Scientist: The target is a copper chaperone from Roseicella, and the binder is a nanobody. Both chains are numbered sequentially.
Target: MVRFKVGNMRCGGCARAVTAALRSVDPKAEVHVDLARREISVESWTSDDRLSHALRNAGFEGQRLAA
Starting nanobody: QVQLQESGGGLVQAGGSLRLSCAASGGPLSTYLGAWFRQAPGKAREFAAGITAAYGTTDYEDSVKGRFTISRDNAKNTMYLQMNSLKPEDTAVYYCAAKGYVISPDTGKDEEVIYWGKGTQVTVSS

Modelled complex:
């Protein structure tokens, strides 16, 4: 499981957009959103770099957090 | 570090069943994203079934959905693939895999790691 801080994820609509961006590179990704902390956790066979790139391409900042 | 060993492969007639086992040592399998991949002759290794660490959510490649069941026994540190209604197209080497994170001694940071088993042959005769 990889965790990201997504500082500009401010609302439920942003959370859905983040989830969709990650699932565009891995439709089987398991994504959990903590909107209050602006954090996500992801389980995916897609590399962490590709997940991070997908977030940036969708307009989100994604700082990887220590597991 | 984590070592994965598959067993349970073999020759079976179409319509038959097999149960593959993936025993882990060197770390608890329950903390890893788990999967079975398979590689048919002349093809790339492909995802067949997966099980998540956090919630144990399962997922399957469309061609095996409804026929294969992935599971994990944390007490035995073992992941399983129950394969029913086998078809000749299921003939492949089956690999278990575990994805997780370790602290790299070179960088001091968490780095993604994938552990692979050596594979077990499944052959389905028509």
């Amino acid at each position: 499981m990889v965790r990201f801080k997504v500082g500009n994820m401010r609302c439920g609509g942003c959370a859905r957009a983040v989830t969709a961006a990650l699932r565009s590179v891995d439709p089987k990704a398991e994504v959990h959103v903590d909107l209050a902390r602006r954090e996500i956790s992801v389980e995916s066979w897609t590399s962490d770099d590709r997940l991070s790139h997908a977030l940036r391409n969708a307009g989100f900042e994604g700082q990887r957090l220590a597991a | 570090q984590v070592q994965l060993q598959e067993s349970g492969g073999g020759l079976v007639q179409a319509g038959g069943s097999l149960r593959l086992s993936c025993a882990a040592s060197g770390g608890p399998l329950s903390t890893y994203l788990g999967a079975w991949f398979r590689q048919a002759p002349g093809k790339a290794r492909e995802f067949a079934a997966g099980i998540t660490a956090a919630y144990g959510t399962t997922d399957y490649e469309d061609s095996v959905k409804g026929r294969f069941t992935i599971s994990r026994d944390n007490a035995k540190n073992t992941m399983y693939l129950q394969m029913n209604s086998l078809k000749p197209e299921d003939t492949a080497v089956y690999y278990c895999a575990a994805k997780g994170y370790v602290i790299s001694p070179d960088t001091g940071k968490d780095e993604e790691v994938i552990y692979w088993g050596k594979g077990t042959q499944v052959t389905v005769s028509s």
Every structure and binding outcome we discuss is computed, and none has been measured. The first step is Glu112 to Tyr in CDR3. In terms of binding, is this variant an improvement or a regression over the starting design?

Colleague: A regression, and a large one by prediction, so the starting design stays the current lead. Glu112 lies against the target's Ser47 and Asp48, and its side chain hydrogen-bonds to the backbone of Asp48, even though the two acids sit close together. With Tyr112 the model finds no placement it trusts, so there are no new contacts to read. Perhaps the larger, uncharged ring can't stand in for the compact acid.

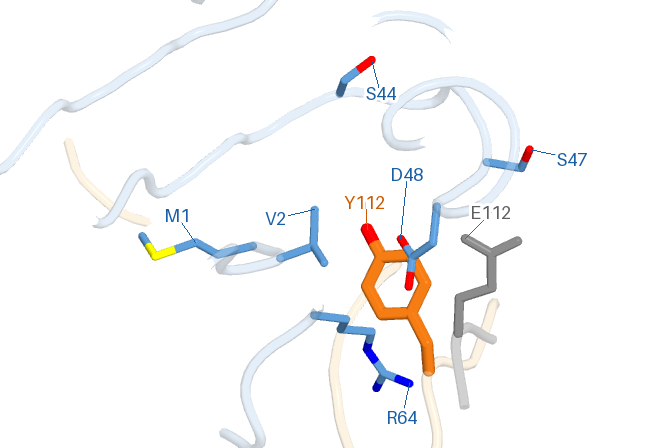
Glu112 to Tyr, with the old side chain in gray, the new one in orange and target residues including Ser47 and Asp48 in blue. Each close-up shows one of several predicted models, with close polar atoms joined by dashes; a bond that most other predictions lack is treated as absent in the text.

Scientist: Next is Tyr55 to Arg, in CDR2. Should I expect it to leave binding to the target intact, or change it?

Colleague: Leave it intact, according to the prediction; the lead is unchanged. Tyr55 rests on the target's His32, and Arg55 does the same. The contact seems not to need an aromatic ring, probably because a long arginine side chain can cover the histidine too.

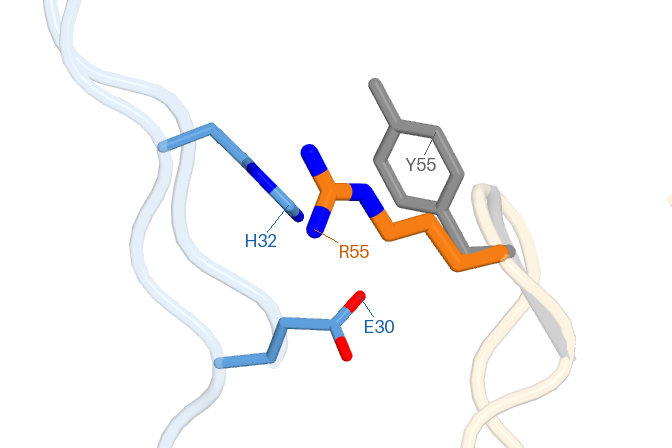
Tyr55 to Arg, shown with the target's Glu30 and His32.

Scientist: The next step pairs Gly34 to Asp in CDR1 with Thr57 to Trp in CDR2. Does the double variant lose or gain affinity relative to the current lead?

Colleague: It is predicted to lose affinity, so neither mutation is kept. Gly34 only grazes the target's Trp45, while Thr57 hydrogen-bonds to Glu30. The double variant has no reliable modelled pose. Bulky Trp57 may sacrifice that polar contact, and Asp34 brings a charge close to an aromatic residue, but this step can't say which one does the harm.

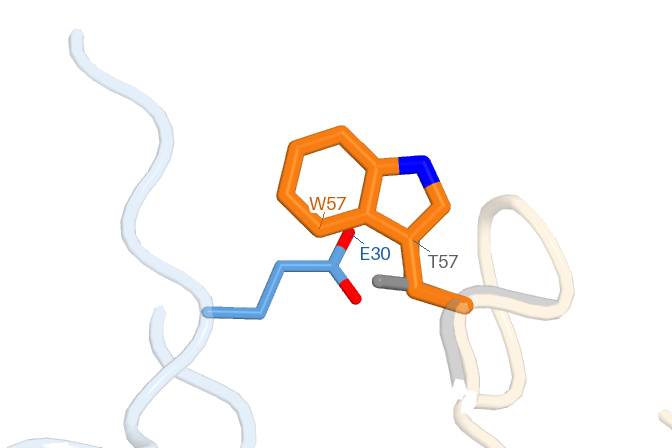
Thr57 to Trp, shown with the target's Glu30.

Scientist: Now Asp59 to Gln in CDR2 together with Tyr101 to Asn in CDR3. How does the pair change binding?

Colleague: It boosts predicted binding, and both mutations carry forward in the new current lead. Asp59 forms a salt bridge with the target's Lys28; Gln59 gives that up but still lies on Lys28 and hydrogen-bonds to its backbone. Tyr101 touches Met1, Val2, Asp48 and Arg64, whereas the smaller Asn101 keeps only Val2 and the hydrogen bond to Asp48. Nearby, the binder's Asp110 gains a salt bridge with Arg64 and contact with Ala66, while Ile114 loses most of its hold on Trp45. Less crowding around residue 101 might help, but the two mutations can't be separated here.

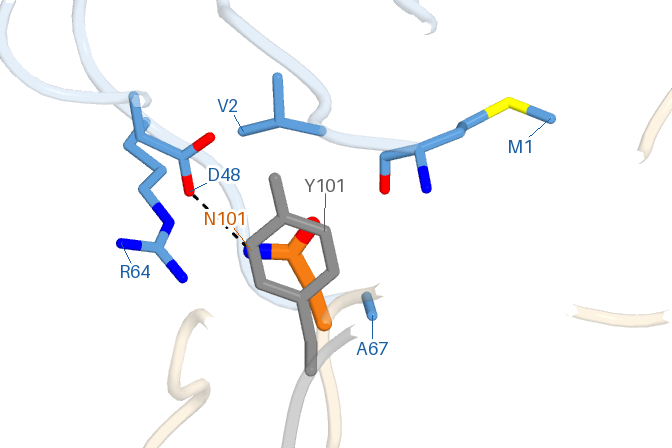
Tyr101 to Asn, shown with the target's Met1, Val2, Asp48, Arg64 and Ala67.

Scientist: From that lead, the next step combines Asn101 to Leu and Ile114 to Trp, both in CDR3. Improvement or regression?

Colleague: A regression, with a large predicted loss; the lead stays put. Asn101 touches Val2 and hydrogen-bonds to the target's Asp48, and Ile114 just brushes Trp45. The model can't place the double variant with confidence. Leu101 can't make a side-chain hydrogen bond, and Trp114 is much bulkier than isoleucine, so either could be to blame.

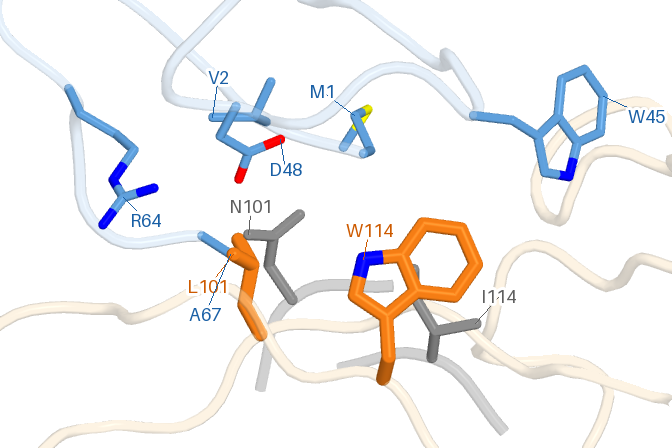
Asn101 to Leu and Ile114 to Trp, shown with target residues including Val2, Trp45 and Asp48.

Scientist: Then Asp110 to Ala, in CDR3. Does it leave binding intact, or change it?

Colleague: Intact, as far as the prediction goes, and the lead doesn't change. That is notable, because Asp110 has several contacts: a backbone hydrogen bond and a salt bridge to the target's Arg64, a side-chain hydrogen bond to the backbone of Ala67, and packing on Ala66 and Ala67. Ala110 keeps only Ala66. Elsewhere, the binder's Lys99 picks up a salt bridge with Asp48, which may offset part of the loss.

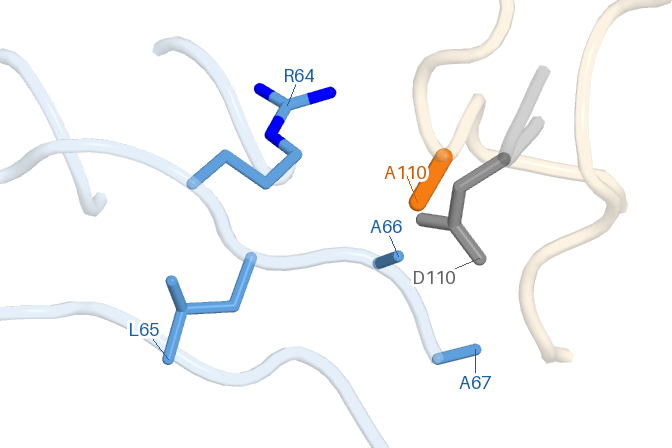
Asp110 to Ala, shown with the target's Arg64, Leu65, Ala66 and Ala67.

Scientist: Back to CDR1, with Gly34 to Thr on its own. Does this variant lose or gain affinity?

Colleague: It is predicted to gain affinity, so Thr34 joins the current lead. The contacts don't explain why: Gly34 and Thr34 both make only a marginal touch on the target's Trp45, and Asp110 even loses its packing on Ala67. One possibility is that threonine steadies the loop, since glycine is the most flexible residue, but that is a guess.

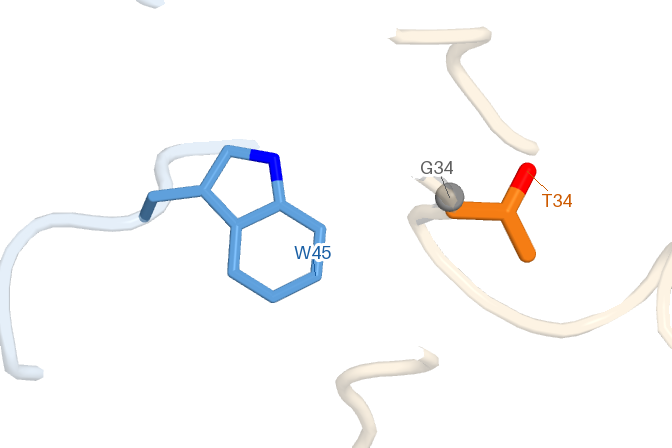
Gly34 to Thr, shown with the target's Trp45.

Scientist: Position 110 again, this time Asp110 to Pro. How does it change binding?

Colleague: It leaves predicted binding as it is, and the lead stands. Asp110 holds the target's Arg64 through a backbone hydrogen bond and a salt bridge, and packs on Ala66. Pro110 keeps just the Ala66 contact. Meanwhile the binder's Asn101 trades its hydrogen bond to Asp48 for ones to Arg64 and the backbone of Met1, which may compensate.

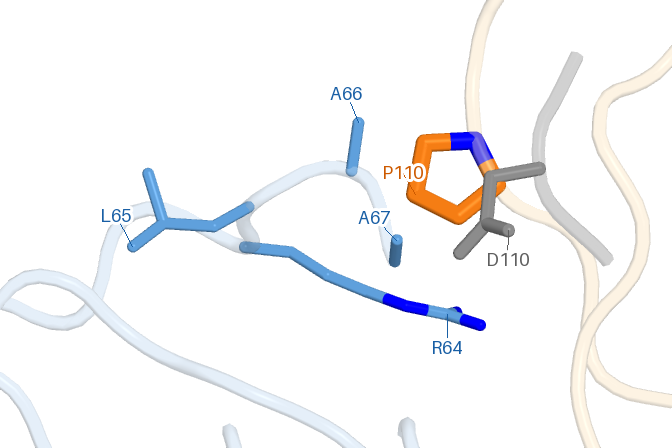
Asp110 to Pro, shown with the target's Arg64, Leu65, Ala66 and Ala67.

Scientist: Next, Gln59 to Asp, which restores the original CDR2 residue. Is it an improvement or a regression?

Colleague: A regression by prediction, so Gln59 stays. Asp59 recovers the salt bridge with the target's Lys28 but loses the hydrogen bond to that residue's backbone, and the binder's Phe47 no longer packs on Lys28. An uncharged polar side chain seems to suit this spot better than an acid, despite the lysine. It also suggests that Gln59 contributes to the earlier gain it shared with Asn101.

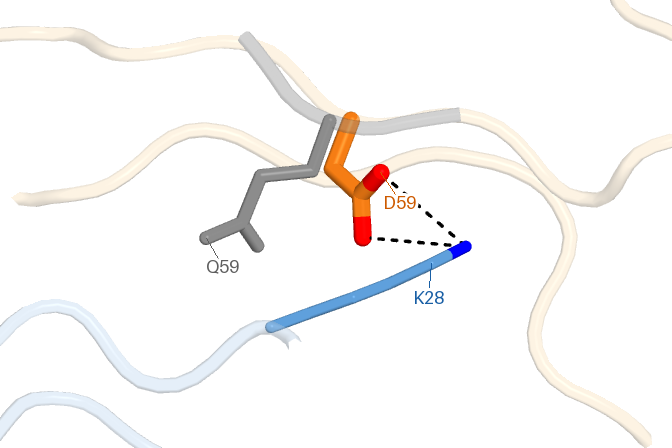
Gln59 to Asp, shown with the target's Lys28.

Scientist: And Thr52 to Arg, also in CDR2? Should I expect binding to stay intact, or change?

Colleague: Change, much for the worse in the prediction; the lead is kept. Thr52 hydrogen-bonds to the target's Glu30 and packs on Glu30 and Glu43. Arg52 yields no dependable pose. Positive charge ought to suit two acids, so size is the likelier problem: arginine is far larger than threonine.

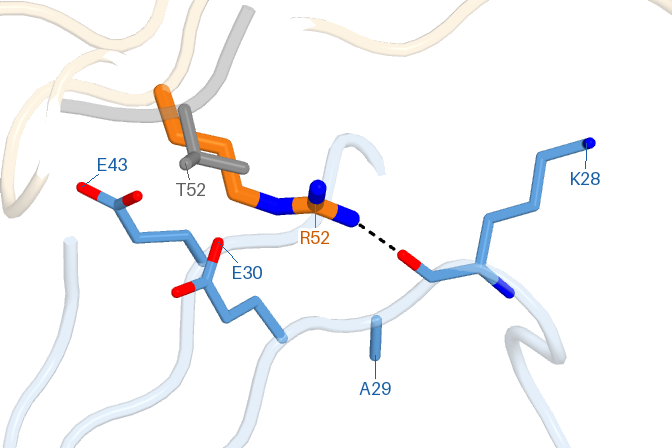
Thr52 to Arg, shown with the target's Lys28, Ala29, Glu30 and Glu43.

Scientist: Now two neighbours in CDR1, Leu33 to Phe with Thr34 to Ser. Gain or loss of affinity?

Colleague: Neither is predicted, and the lead remains. Phe33 covers the same target residues as Leu33, namely Glu43, Ser44 and Trp45, so one hydrophobic side chain appears to replace another. Ser34 has no lasting contact, where Thr34 had only a faint one. Phe47 loses its packing on Lys28, without a visible net cost.

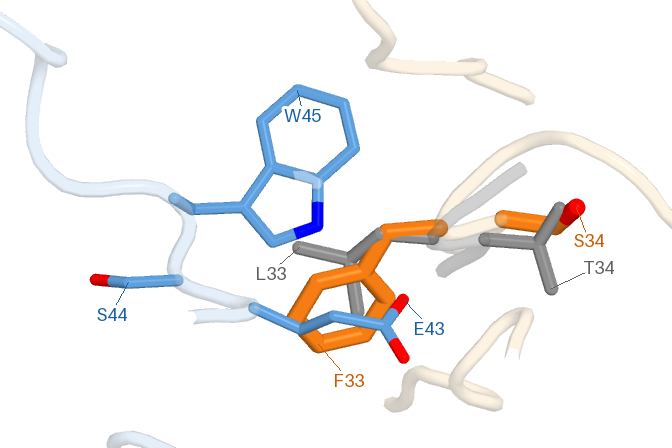
Leu33 to Phe and Thr34 to Ser, shown with the target's Glu43, Ser44 and Trp45.

Scientist: Same position, but Leu33 to Pro. What does that do to binding?

Colleague: It erodes predicted binding severely, so Leu33 stays. Leu33 lies across the target's Glu43, Ser44 and Trp45, and the proline variant has no trustworthy pose. Proline is hydrophobic too, so its rigid backbone is the likelier culprit, perhaps by disturbing the loop.

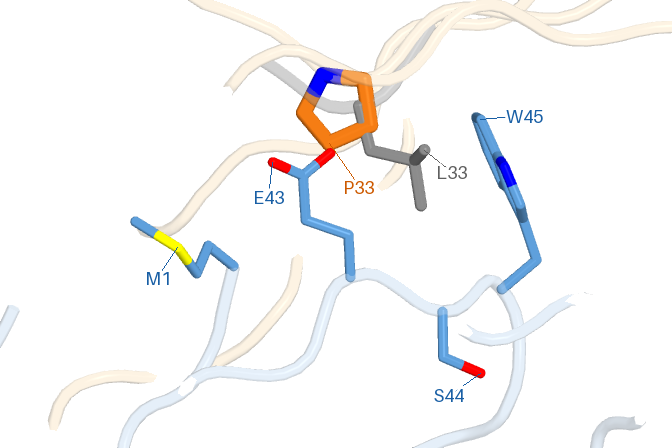
Leu33 to Pro, shown with the target's Met1, Glu43, Ser44 and Trp45.

Scientist: Tyr55 to Arg comes round again, now on the updated lead. Improvement or regression?

Colleague: Neither; it is predicted to perform on par, and the lead holds. This time Arg55 leaves the target's His32 and lies against Glu30, a reasonable partner for a positive charge. Asp110 also regains packing on Ala67. Neither shift moves the overall prediction.

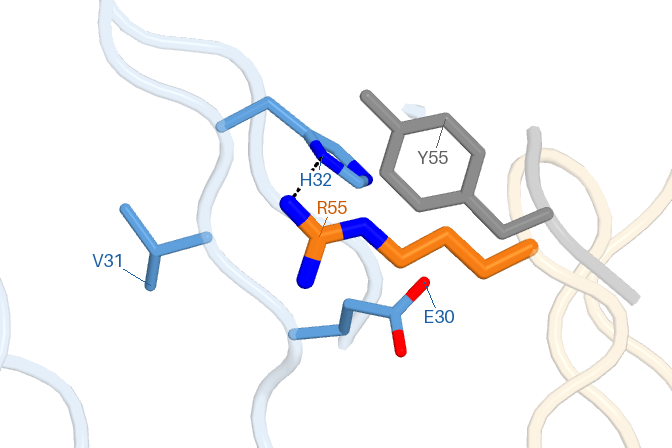
Tyr55 to Arg, shown with the target's Glu30, Val31 and His32.

Scientist: What about Tyr55 to Phe? Does binding stay intact?

Colleague: Intact, by prediction, with no change of lead. Phe55 packs on the target's His32 just as Tyr55 does. The two differ by one hydroxyl, which makes no recorded contact with the target, so its removal plausibly costs nothing.

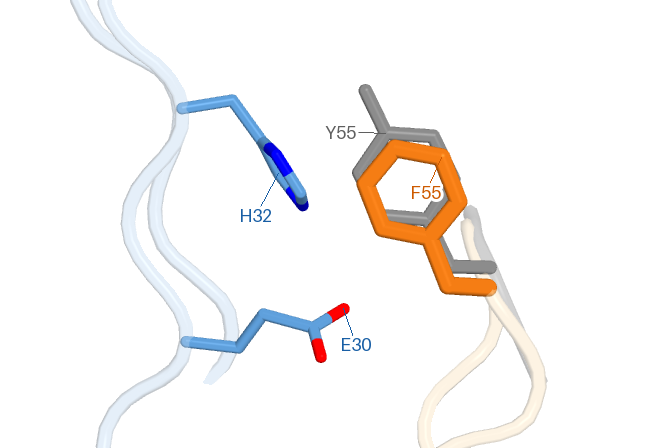
Tyr55 to Phe, shown with the target's Glu30 and His32.

Scientist: Next is Ala35 to Glu, in CDR1. Does it lose or gain affinity?

Colleague: It is predicted to lose a great deal, so Ala35 is retained. Ala35 packs on the target's Trp45, beside the binder's Phe37 and Phe47, which touch the same residue. The model has no confident placement for Glu35. A larger, charged side chain probably fits poorly among these hydrophobic groups.

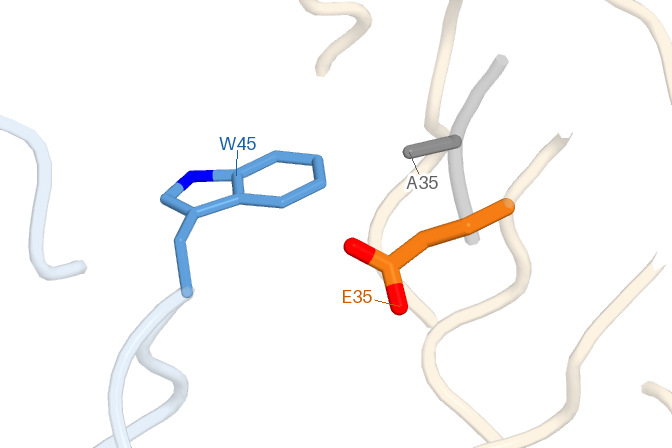
Ala35 to Glu, shown with the target's Trp45.

Scientist: And Ile114 to Arg, in CDR3. How does it change binding?

Colleague: It boosts predicted binding, and Arg114 enters the lead. Ile114 barely reaches the target's Trp45, whereas Arg114 hydrogen-bonds to that residue's backbone. The new polar contact probably outweighs the little that isoleucine offered, even with the binder's Asp110 now near the like-charged Asp48.

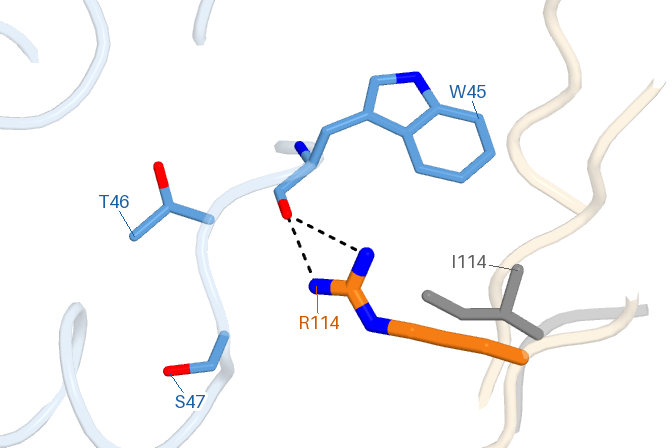
Ile114 to Arg, shown with the target's Trp45, Thr46 and Ser47.

Scientist: So where does the sequence end up?

Colleague: That last variant is the overall best, with a large predicted gain over the start. It carries Thr34, Gln59, Asn101 and Arg114.
Final nanobody: QVQLQESGGGLVQAGGSLRLSCAASGGPLSTYLTAWFRQAPGKAREFAAGITAAYGTTQYEDSVKGRFTISRDNAKNTMYLQMNSLKPEDTAVYYCAAKGNVISPDTGKDEEVRYWGKGTQVTVSS

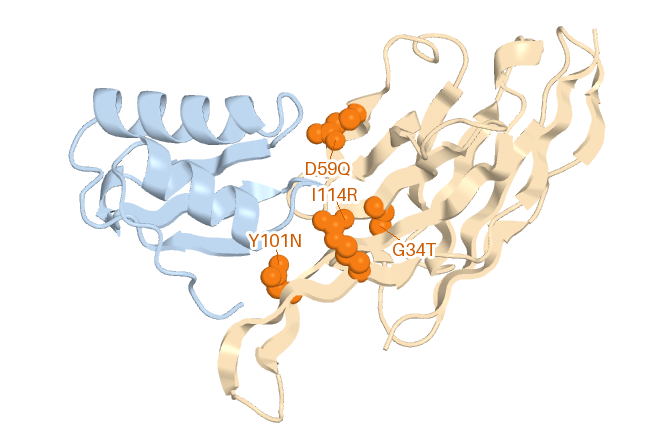
The whole final complex, with the target pale blue, the binder pale orange and the side chains that differ from the start as orange spheres.

Scientist: What does this target want from a binder, then?

Colleague: The predictions favor a hydrophobic patch around the target's Trp45, built from Leu33, Ala35, Phe37, Phe47 and Ala97. Position 33 takes leucine, or phenylalanine when paired with Ser34, but not proline. Position 35 should stay small and uncharged. Position 34 does better with threonine than glycine, for reasons the contacts don't show.

In CDR2, keep a small polar residue at 52 for Glu30 and Glu43; Thr57 also bonds to Glu30, though its only replacement was tested alongside Asp34. The backbones of Ala53 and Ala54 hydrogen-bond to Glu43. At 59, glutamine beats aspartate beside Lys28. Position 55 is forgiving: tyrosine, phenylalanine and arginine score alike.

In CDR3, Lys99 packs on Trp45, bonds to the backbones of Ser44 and Thr46, and pairs with Asp48. Glu112 bonds to the backbone of Asp48, and tyrosine is a poor substitute. Arg114 is favored over isoleucine. Asn101 looks suitable, but it was never tested apart from a partner mutation, and the same doubt covers Leu101 and Trp114. Position 110 tolerates aspartate, alanine or proline, so its many contacts are a poor guide to its importance. Above all, avoid forcing bulk or charge into the tight spots, and don't assume that an added salt bridge will help.